# Fitting a nanobody to a RelE/ParE family toxin

A protein surface that mixes hydrocarbon side chains with exposed backbone and polar groups poses a double problem. A binder must cover the nonpolar parts closely while compensating any polar group that it cuts off from water. The target here, a type II toxin-antitoxin system RelE/ParE family toxin from Bacteroidota, presents such a surface across helices, strands and loops.

Target sequence: MLYQVVWDIKAKESLRAIYLYIKEASPSAAIMVRKEILNLTASLQKMPERFSTETYLKGSNKEFRSVSLWSYKIIYRIHEQKVRILDIIHTKRNTALIEKLDF

Starting nanobody: QVQLQESGGGLVQPGGSLRLSCTASESSLIIVNMGWYRQISGKERELVARIGFDPSKTDYSDSVKGRFTITRDNTKNTVYLQMNSLKRGDTAVYYCNARAIDYRDRYSIWGQGTQVTVSS

Predicted complex (target, then binder):
């Protein structure tokens, strides 16, 4: 079963900011990091439930998940036949903030 | 916390060889540049060799060109310095340096240094 992977505008903006920041130090590193983020997110078309959920399992009707690559945490949600890429944030951001995300 | 683990220093006769290695311990950082600097007793720390994320982009001080070779394994975040045809003037403390990105922050990280002694 294949899901349609779609990107919210905030996630697109975050990826662009990450790319441009790394490019200031190394264009080749920026190209590689962007490629790996795009490859990982595209892979969510298959078995998108394989990565971590939030730590709290009760009281929410929303299923959202995260996957990390380097210091970047990709926040996404599975709904029907779609995977929505919601944002890319620092992996060490406050866990309570992630638990309080309202999409 | 990021640490650089250096190894490979020691005592060698003139004309001999040593291989230095340096590994960054933290896998969440993007290591954009790595290199080696040295401090000869009584002098300021000076560049020896530097290598970019693209391993074809290298820079050597004039005093080591043709004798030293820097290489990098990006899968292990490890840099190597092959030092051949060593001279007494190469005696120094050798420091690994890495320039890294953590999300959208930049860091310059130094190793503790390893002694290389060339003694006739």
């Amino acid at each position: 079963m294949l899901y349609q992977v779609v990107w919210d505008i905030k996630a697109k903006e975050s990826l662009r900011a990450i790319y441009l920041y790394i490019k200031e130090a190394s264009p080749s590193a920026a190209i590689m990091v962007r490629k790996e983020i795009l490859n990982l997110t595209a892979s969510l078309q298959k078995m998108p439930e394989r990565f971590s959920t939030e730590t709290y399992l009760k009281g929410s009707n929303k299923e959202f998940r995260s996957v990390s690559l380097w210091s970047y945490k990709i926040i996404y949600r599975i709904h029907e036949q779609k995977v929505r890429i919601l944002d890319i944030i620092h992996t060490k951001r406050n866990t309570a903030l992630i638990e309080k995300l309202d999409f | 916390q990021v640490q650089l683990q250096e190894s490979g220093g020691g005592l060698v006769q003139p004309g001999g060889s040593l291989r230095l290695s340096c590994t960054a311990s933290e896998s969440s950082l993007i290591i954009v540049n790595m290199g080696w600097y040295r401090q000869i007793s009584g002098k300021e720390r000076e560049l020896v060799a530097r290598i970019g994320f693209d391993p074809s982009k290298t820079d050597y001080s004039d005093s080591v060109k043709g004798r030293f070779t820097i290489t990098r394994d990006n899968t292990k975040n490890t840099v190597y310095l092959q030092m051949n045809s060593l001279k007494r003037g190469d005696t120094a403390v050798y420091y690994c340096n890495a320039r890294a990105i953590d999300y959208r922050d930049r860091y310059s990280i130094w190793g503790q240094g390893t002694q290389v002694t060339v003694s006739s």

Residues are numbered sequentially along each chain, without an antibody numbering scheme. All structures and effects are computed rather than measured, with each effect taken from a comparison of predicted interfaces. Each step makes one or two replacements in the reference, the best design so far.

At the start, binder I30 in CDR1 lies among target I22, V33, W70 and Y72, while binder F53 in CDR2 rests on a helix at target S28, A29 and M32. Binder residues 101 to 104 in CDR3 reach from target Y21 and I22 to target S71, Y72, I89 and H90.

## Step 1: L29I

With L29I in CDR1, predicted affinity falls. The leucine only grazes target W70, yet the isoleucine variant cannot be placed reliably, so the contacts do not explain the loss. Branching nearer the backbone may disturb the loop that carries binder I30. Leucine stays.

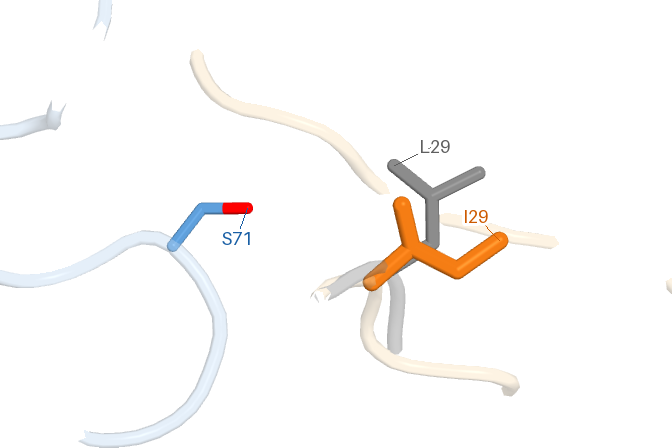
Binder L29I near target S71, with the old side chain gray, the new one orange and the target residue blue. In every panel, a dashed line is a polar contact in that particular model; the text goes by what most predictions agree on, which may be fewer bonds.

## Step 2: F53L

F53L in CDR2 leaves computed binding about level. Leucine keeps the ring's contacts with target A29 and M32 but gives up target S28, which binder K57 now touches. Elsewhere, binder V32 and D54 gain packing while binder Y103 and R104 lose some. An aliphatic group apparently serves this helix about as well as a ring, and the reference keeps F53.

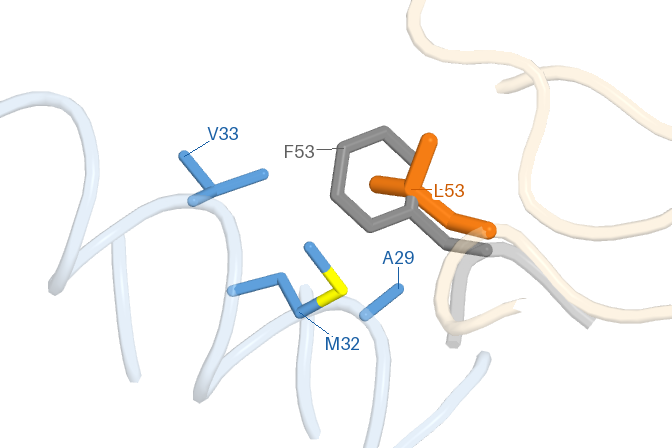
F53L beside target A29, M32 and V33, with the old binder laid onto the new pose.

## Step 3: F53I and D105W

Pairing F53I with D105W in CDR3 is predicted to impair binding. Binder F53 covers the helix and D105 scarcely reaches target Y21, but the variant's placement is too uncertain to show new contacts. Either the shape of isoleucine or the bulk of tryptophan could be responsible, and neither is kept.

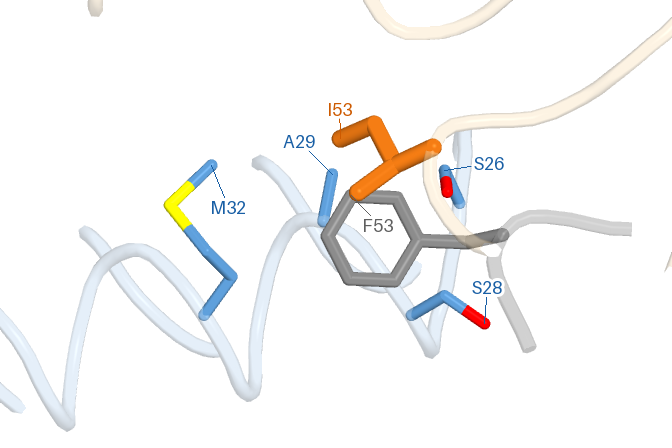
F53I beside target S26, S28, A29 and M32.

## Step 4: F53Q and I101G

When F53Q accompanies I101G in CDR3, computed binding goes down sharply. The model finds no dependable arrangement for the complex. Glutamine offers a polar amide where the ring meets target A29 and M32, and glycine removes the side chain that lies against target Y21 and I22. Both changes plausibly cost nonpolar packing, in unknown shares, and both are dropped.

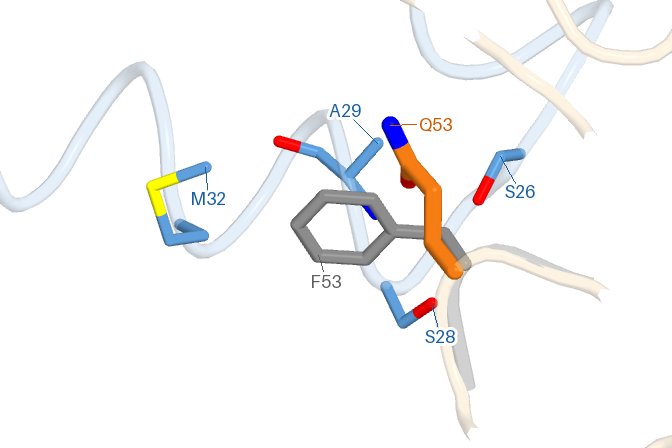
F53Q laid onto the earlier pose, with target S26, S28, A29 and M32.

## Step 5: I30P and R106I

A variant with I30P in CDR1 and R106I in CDR3 is far less likely to bind, by the model. Binder I30 sits in a hydrophobic cluster, whereas R106 only brushes target Y21, E24 and A25. Proline restricts the backbone and cannot reach as far as isoleucine, making it the likelier cause. Paired replacements and an uncertain pose leave that unproven. The reference is unchanged.

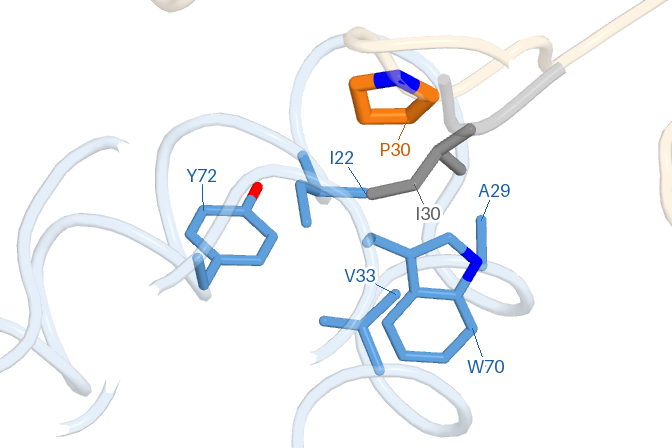
I30P laid onto the earlier pose, among target I22, A29, V33, W70 and Y72.

## Step 6: F53M

Predicted affinity holds roughly steady with F53M. The flexible methionine leaves target S28, retains target A29 and M32, and extends to target V33 and W70. As with leucine, binder Y103 and R104 lose their packing on target Y72 and Y21, respectively, which may offset the added reach. F53 remains.

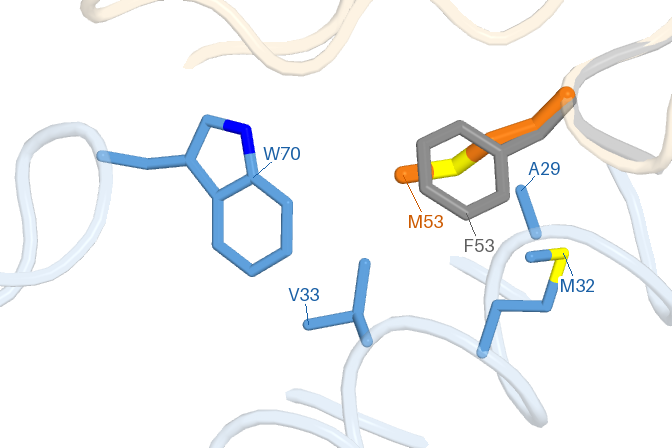
F53M beside target A29, M32, V33 and W70, with the old binder laid onto the new pose.

## Step 7: F53N

F53N is predicted to diminish binding. No trustworthy pose shows what replaces the ring's contacts with the helix. Since leucine and methionine are tolerated, asparagine is probably too short or too polar to cover target A29 and M32. It is set aside.

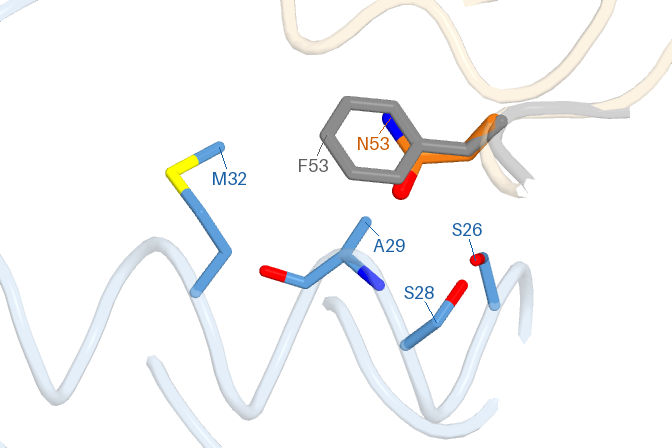
F53N laid onto the earlier pose, with target S26, S28, A29 and M32.

## Step 8: R99L and D102Y

With R99L and D102Y together in CDR3, predicted affinity rises greatly. The binder's aspartate hydrogen-bonds to target S71 and H90. Tyrosine instead packs against both, reaches target I98 and hydrogen-bonds to the backbone of target N94. A ring tipped with a hydroxyl seems suited to this mixed surface, because it covers area while still offering a polar partner.

Neither arginine nor leucine at binder position 99 touches the target consistently, although the replacement could affect loop shape. The gain belongs to the pair, and both enter the reference.

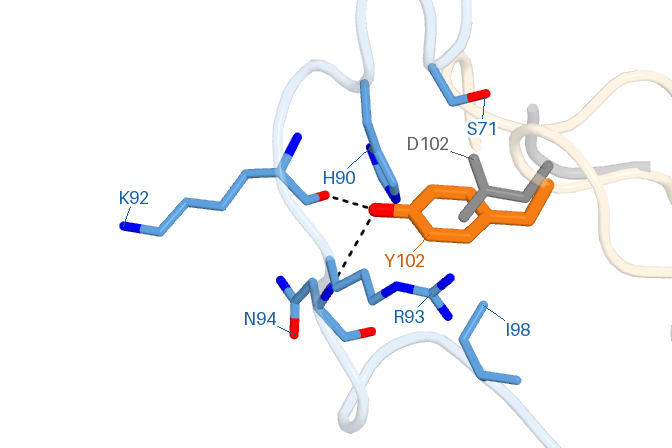
D102Y near target S71, H90, N94 and I98, with the old binder laid onto the new pose.

## Step 9: I109N

Computed binding goes down steeply with I109N, late in CDR3. Neither residue makes a lasting target contact, and a gained contact between binder Y103 and target I89 does not explain the result. Isoleucine may support the loop through nonpolar packing within the nanobody. It is retained.

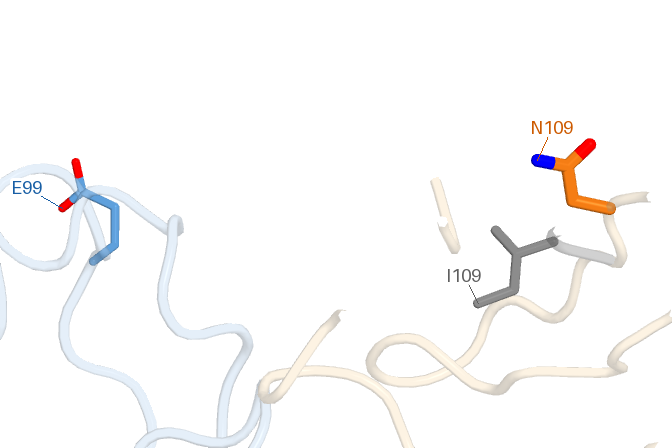
I109N shown with target E99.

## Step 10: R104F

R104F in CDR3 is predicted to improve binding. Arginine lies against target Y21 and forms a backbone hydrogen bond with it. Phenylalanine preserves both interactions and adds target A17 and I18, suggesting that an uncharged ring covers this nonpolar helix face more fully. Binder I30, V32 and Y103 also pick up contacts with target I22, S26 and I89, respectively. F104 is carried forward.

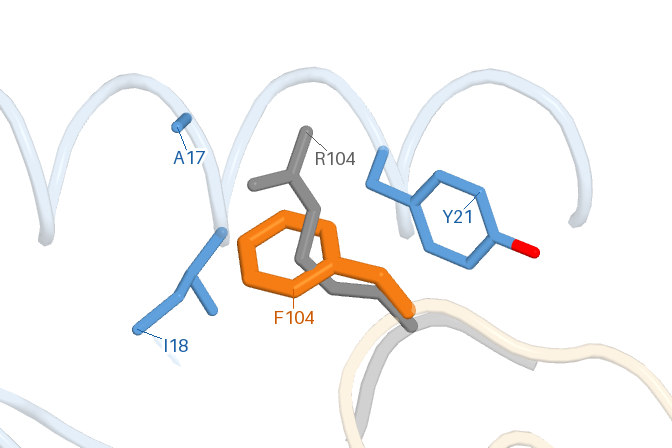
R104F against target A17, I18 and Y21.

## Step 11: Y102D

On restoring aspartate with Y102D, predicted affinity falls. Hydrogen bonds to target S71 and H90 return in place of ring packing, and binder Y103 loses a hydrogen bond to the backbone of target H90. Because binder L99 is still present, this comparison shows that tyrosine contributes in its own right, probably by covering more surface. Y102 stays.

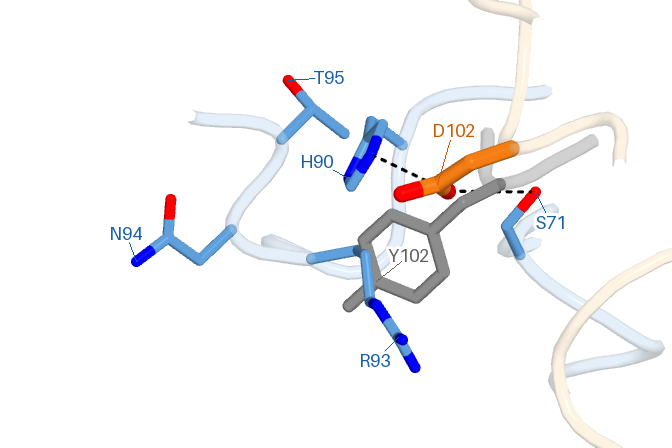
Y102D near target S71, H90, R93, N94 and T95, with the old binder laid onto the new pose.

## Step 12: F104P and D105R

Together, F104P and D105R are predicted to impair binding severely. The variant has no reliable placement. Proline removes the aromatic group covering target A17, I18 and Y21, along with a backbone NH, while arginine reverses the neighbouring charge. Their effects cannot be separated, and both are discarded.

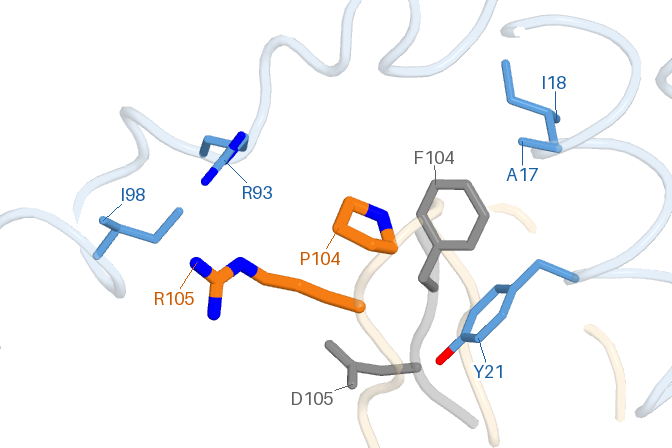
F104P and D105R with target A17, I18, Y21, R93 and I98.

## Step 13: F104I

F104I makes the nanobody much less likely to bind, by the model. Isoleucine keeps the packing and backbone hydrogen bond with target Y21 but misses target A17 and I18. Binder I30 also loses target I22, and binder Y103 its bond to the backbone of target H90, while new contacts form at target L97 and L101. Hydrophobicity alone seems insufficient here: reach and shape probably matter too. The reference keeps F104.

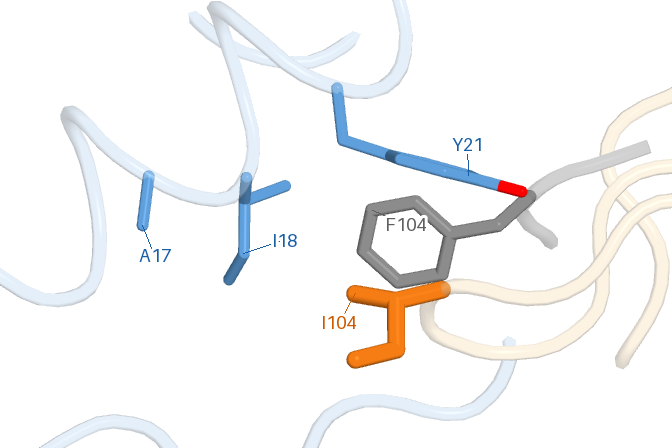
F104I with target A17, I18 and Y21.

## Step 14: D105S

D105S is predicted to boost binding. Both aspartate and serine only skim target Y21, and binder V32 loses its contact with target S26, so the contacts offer no explanation. Removing a negative charge might ease burial or favor the loop's bound shape. S105 joins the reference.

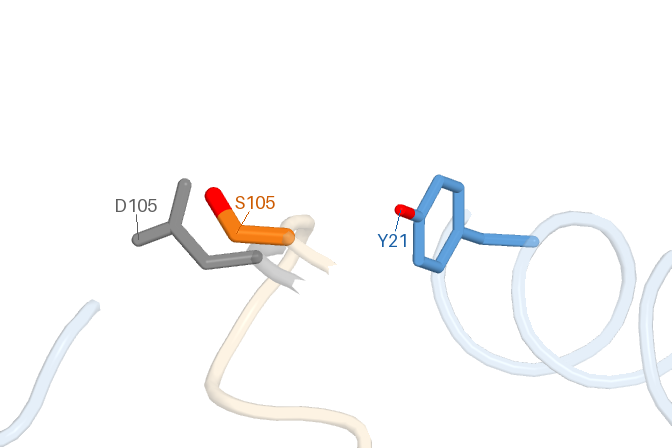
D105S beside target Y21, with the old binder laid onto the new pose.

## Step 15: F53W and Y103T

Combining F53W with Y103T in CDR3 sends computed binding far down. Tryptophan touches the same helix residues as phenylalanine. Threonine keeps the backbone hydrogen bonds to target S71 and Y72 and the contact with target H90, but no longer packs against target Y72 or I89. Binder Y102 also loses target H90, although binder V32 and S105 gain contacts. Losing the ring over the strands is the likelier cause, but neither replacement is tested alone. Neither is kept.

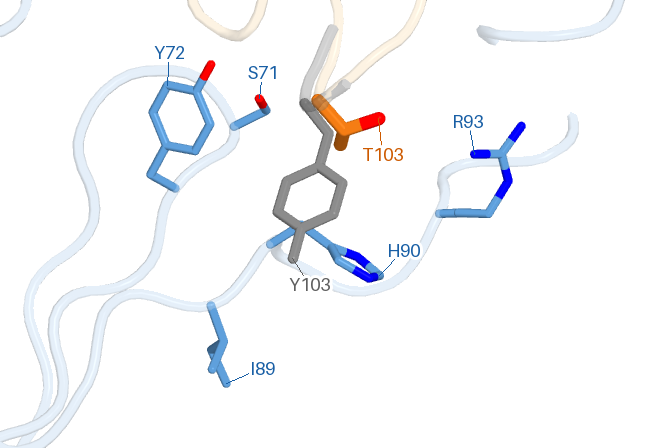
Y103T with target S71, Y72, I89, H90 and R93.

## Step 16: Y102E and S105D

Predicted affinity falls with Y102E and S105D. In the reference, binder Y102 packs against target S71, H90, T95 and I98 and hydrogen-bonds to target R93 and T95. Glutamate makes only glancing contact with target S71 and H90. Binder position 105 remains at the edge of target Y21, but restoring aspartate undoes an earlier gain, so both replacements may contribute. The reference stands.

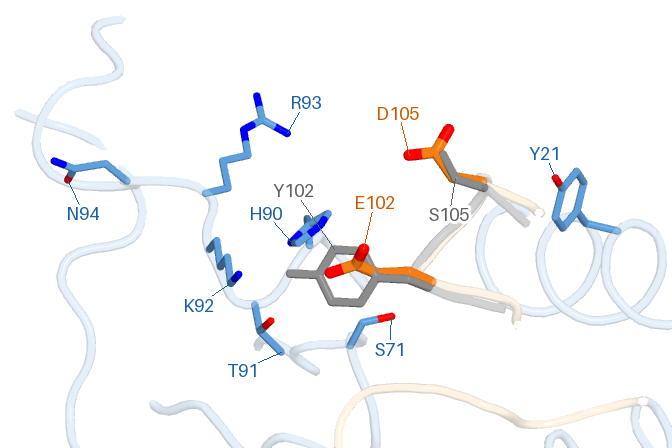
Y102E and S105D with target Y21, S71 and H90 through N94.

## The resulting design

The best design carries R99L, D102Y, R104F and D105S. Its predicted affinity is far above that of the starting nanobody, and its interface is modelled with confidence.

Final sequence: QVQLQESGGGLVQPGGSLRLSCTASESSLIIVNMGWYRQISGKERELVARIGFDPSKTDYSDSVKGRFTITRDNTKNTVYLQMNSLKRGDTAVYYCNALAIYYFSRYSIWGQGTQVTVSS

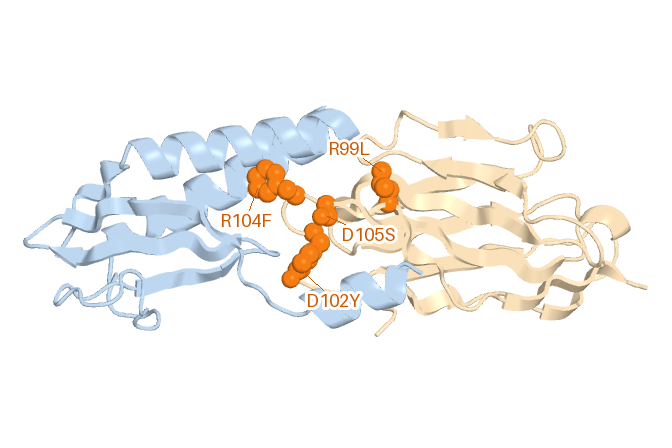
The whole final complex, with the target pale blue, the binder pale orange and the side chains that differ from the start as orange spheres.

## What this target wants from a binder

The predictions favor three consecutive aromatic residues in CDR3. Binder Y102 combines packing with hydrogen bonds to the target loop at R93 and T95. Binder Y103 covers target Y72, I89 and H90 on the strands, and binder F104 covers target A17, I18 and Y21 on a helix. Backbone hydrogen bonds from binder S28, Y103 and F104 accompany this packing.

Around that core, the model favors nonpolar side chains. Binder position 53 accepts phenylalanine, leucine or methionine. Binder I30 and I101 appear worth preserving, though each is changed only in a pair. Positions with little or no target contact matter too: serine is preferred to aspartate at binder position 105, and isoleucine strongly to asparagine at 109.

On the binder, the predictions argue against asparagine at 53, aspartate at 102 and isoleucine at 104. Less directly, paired replacements caution against proline at 30 or 104, glycine at 101, glutamate at 102 and losing the ring at 103.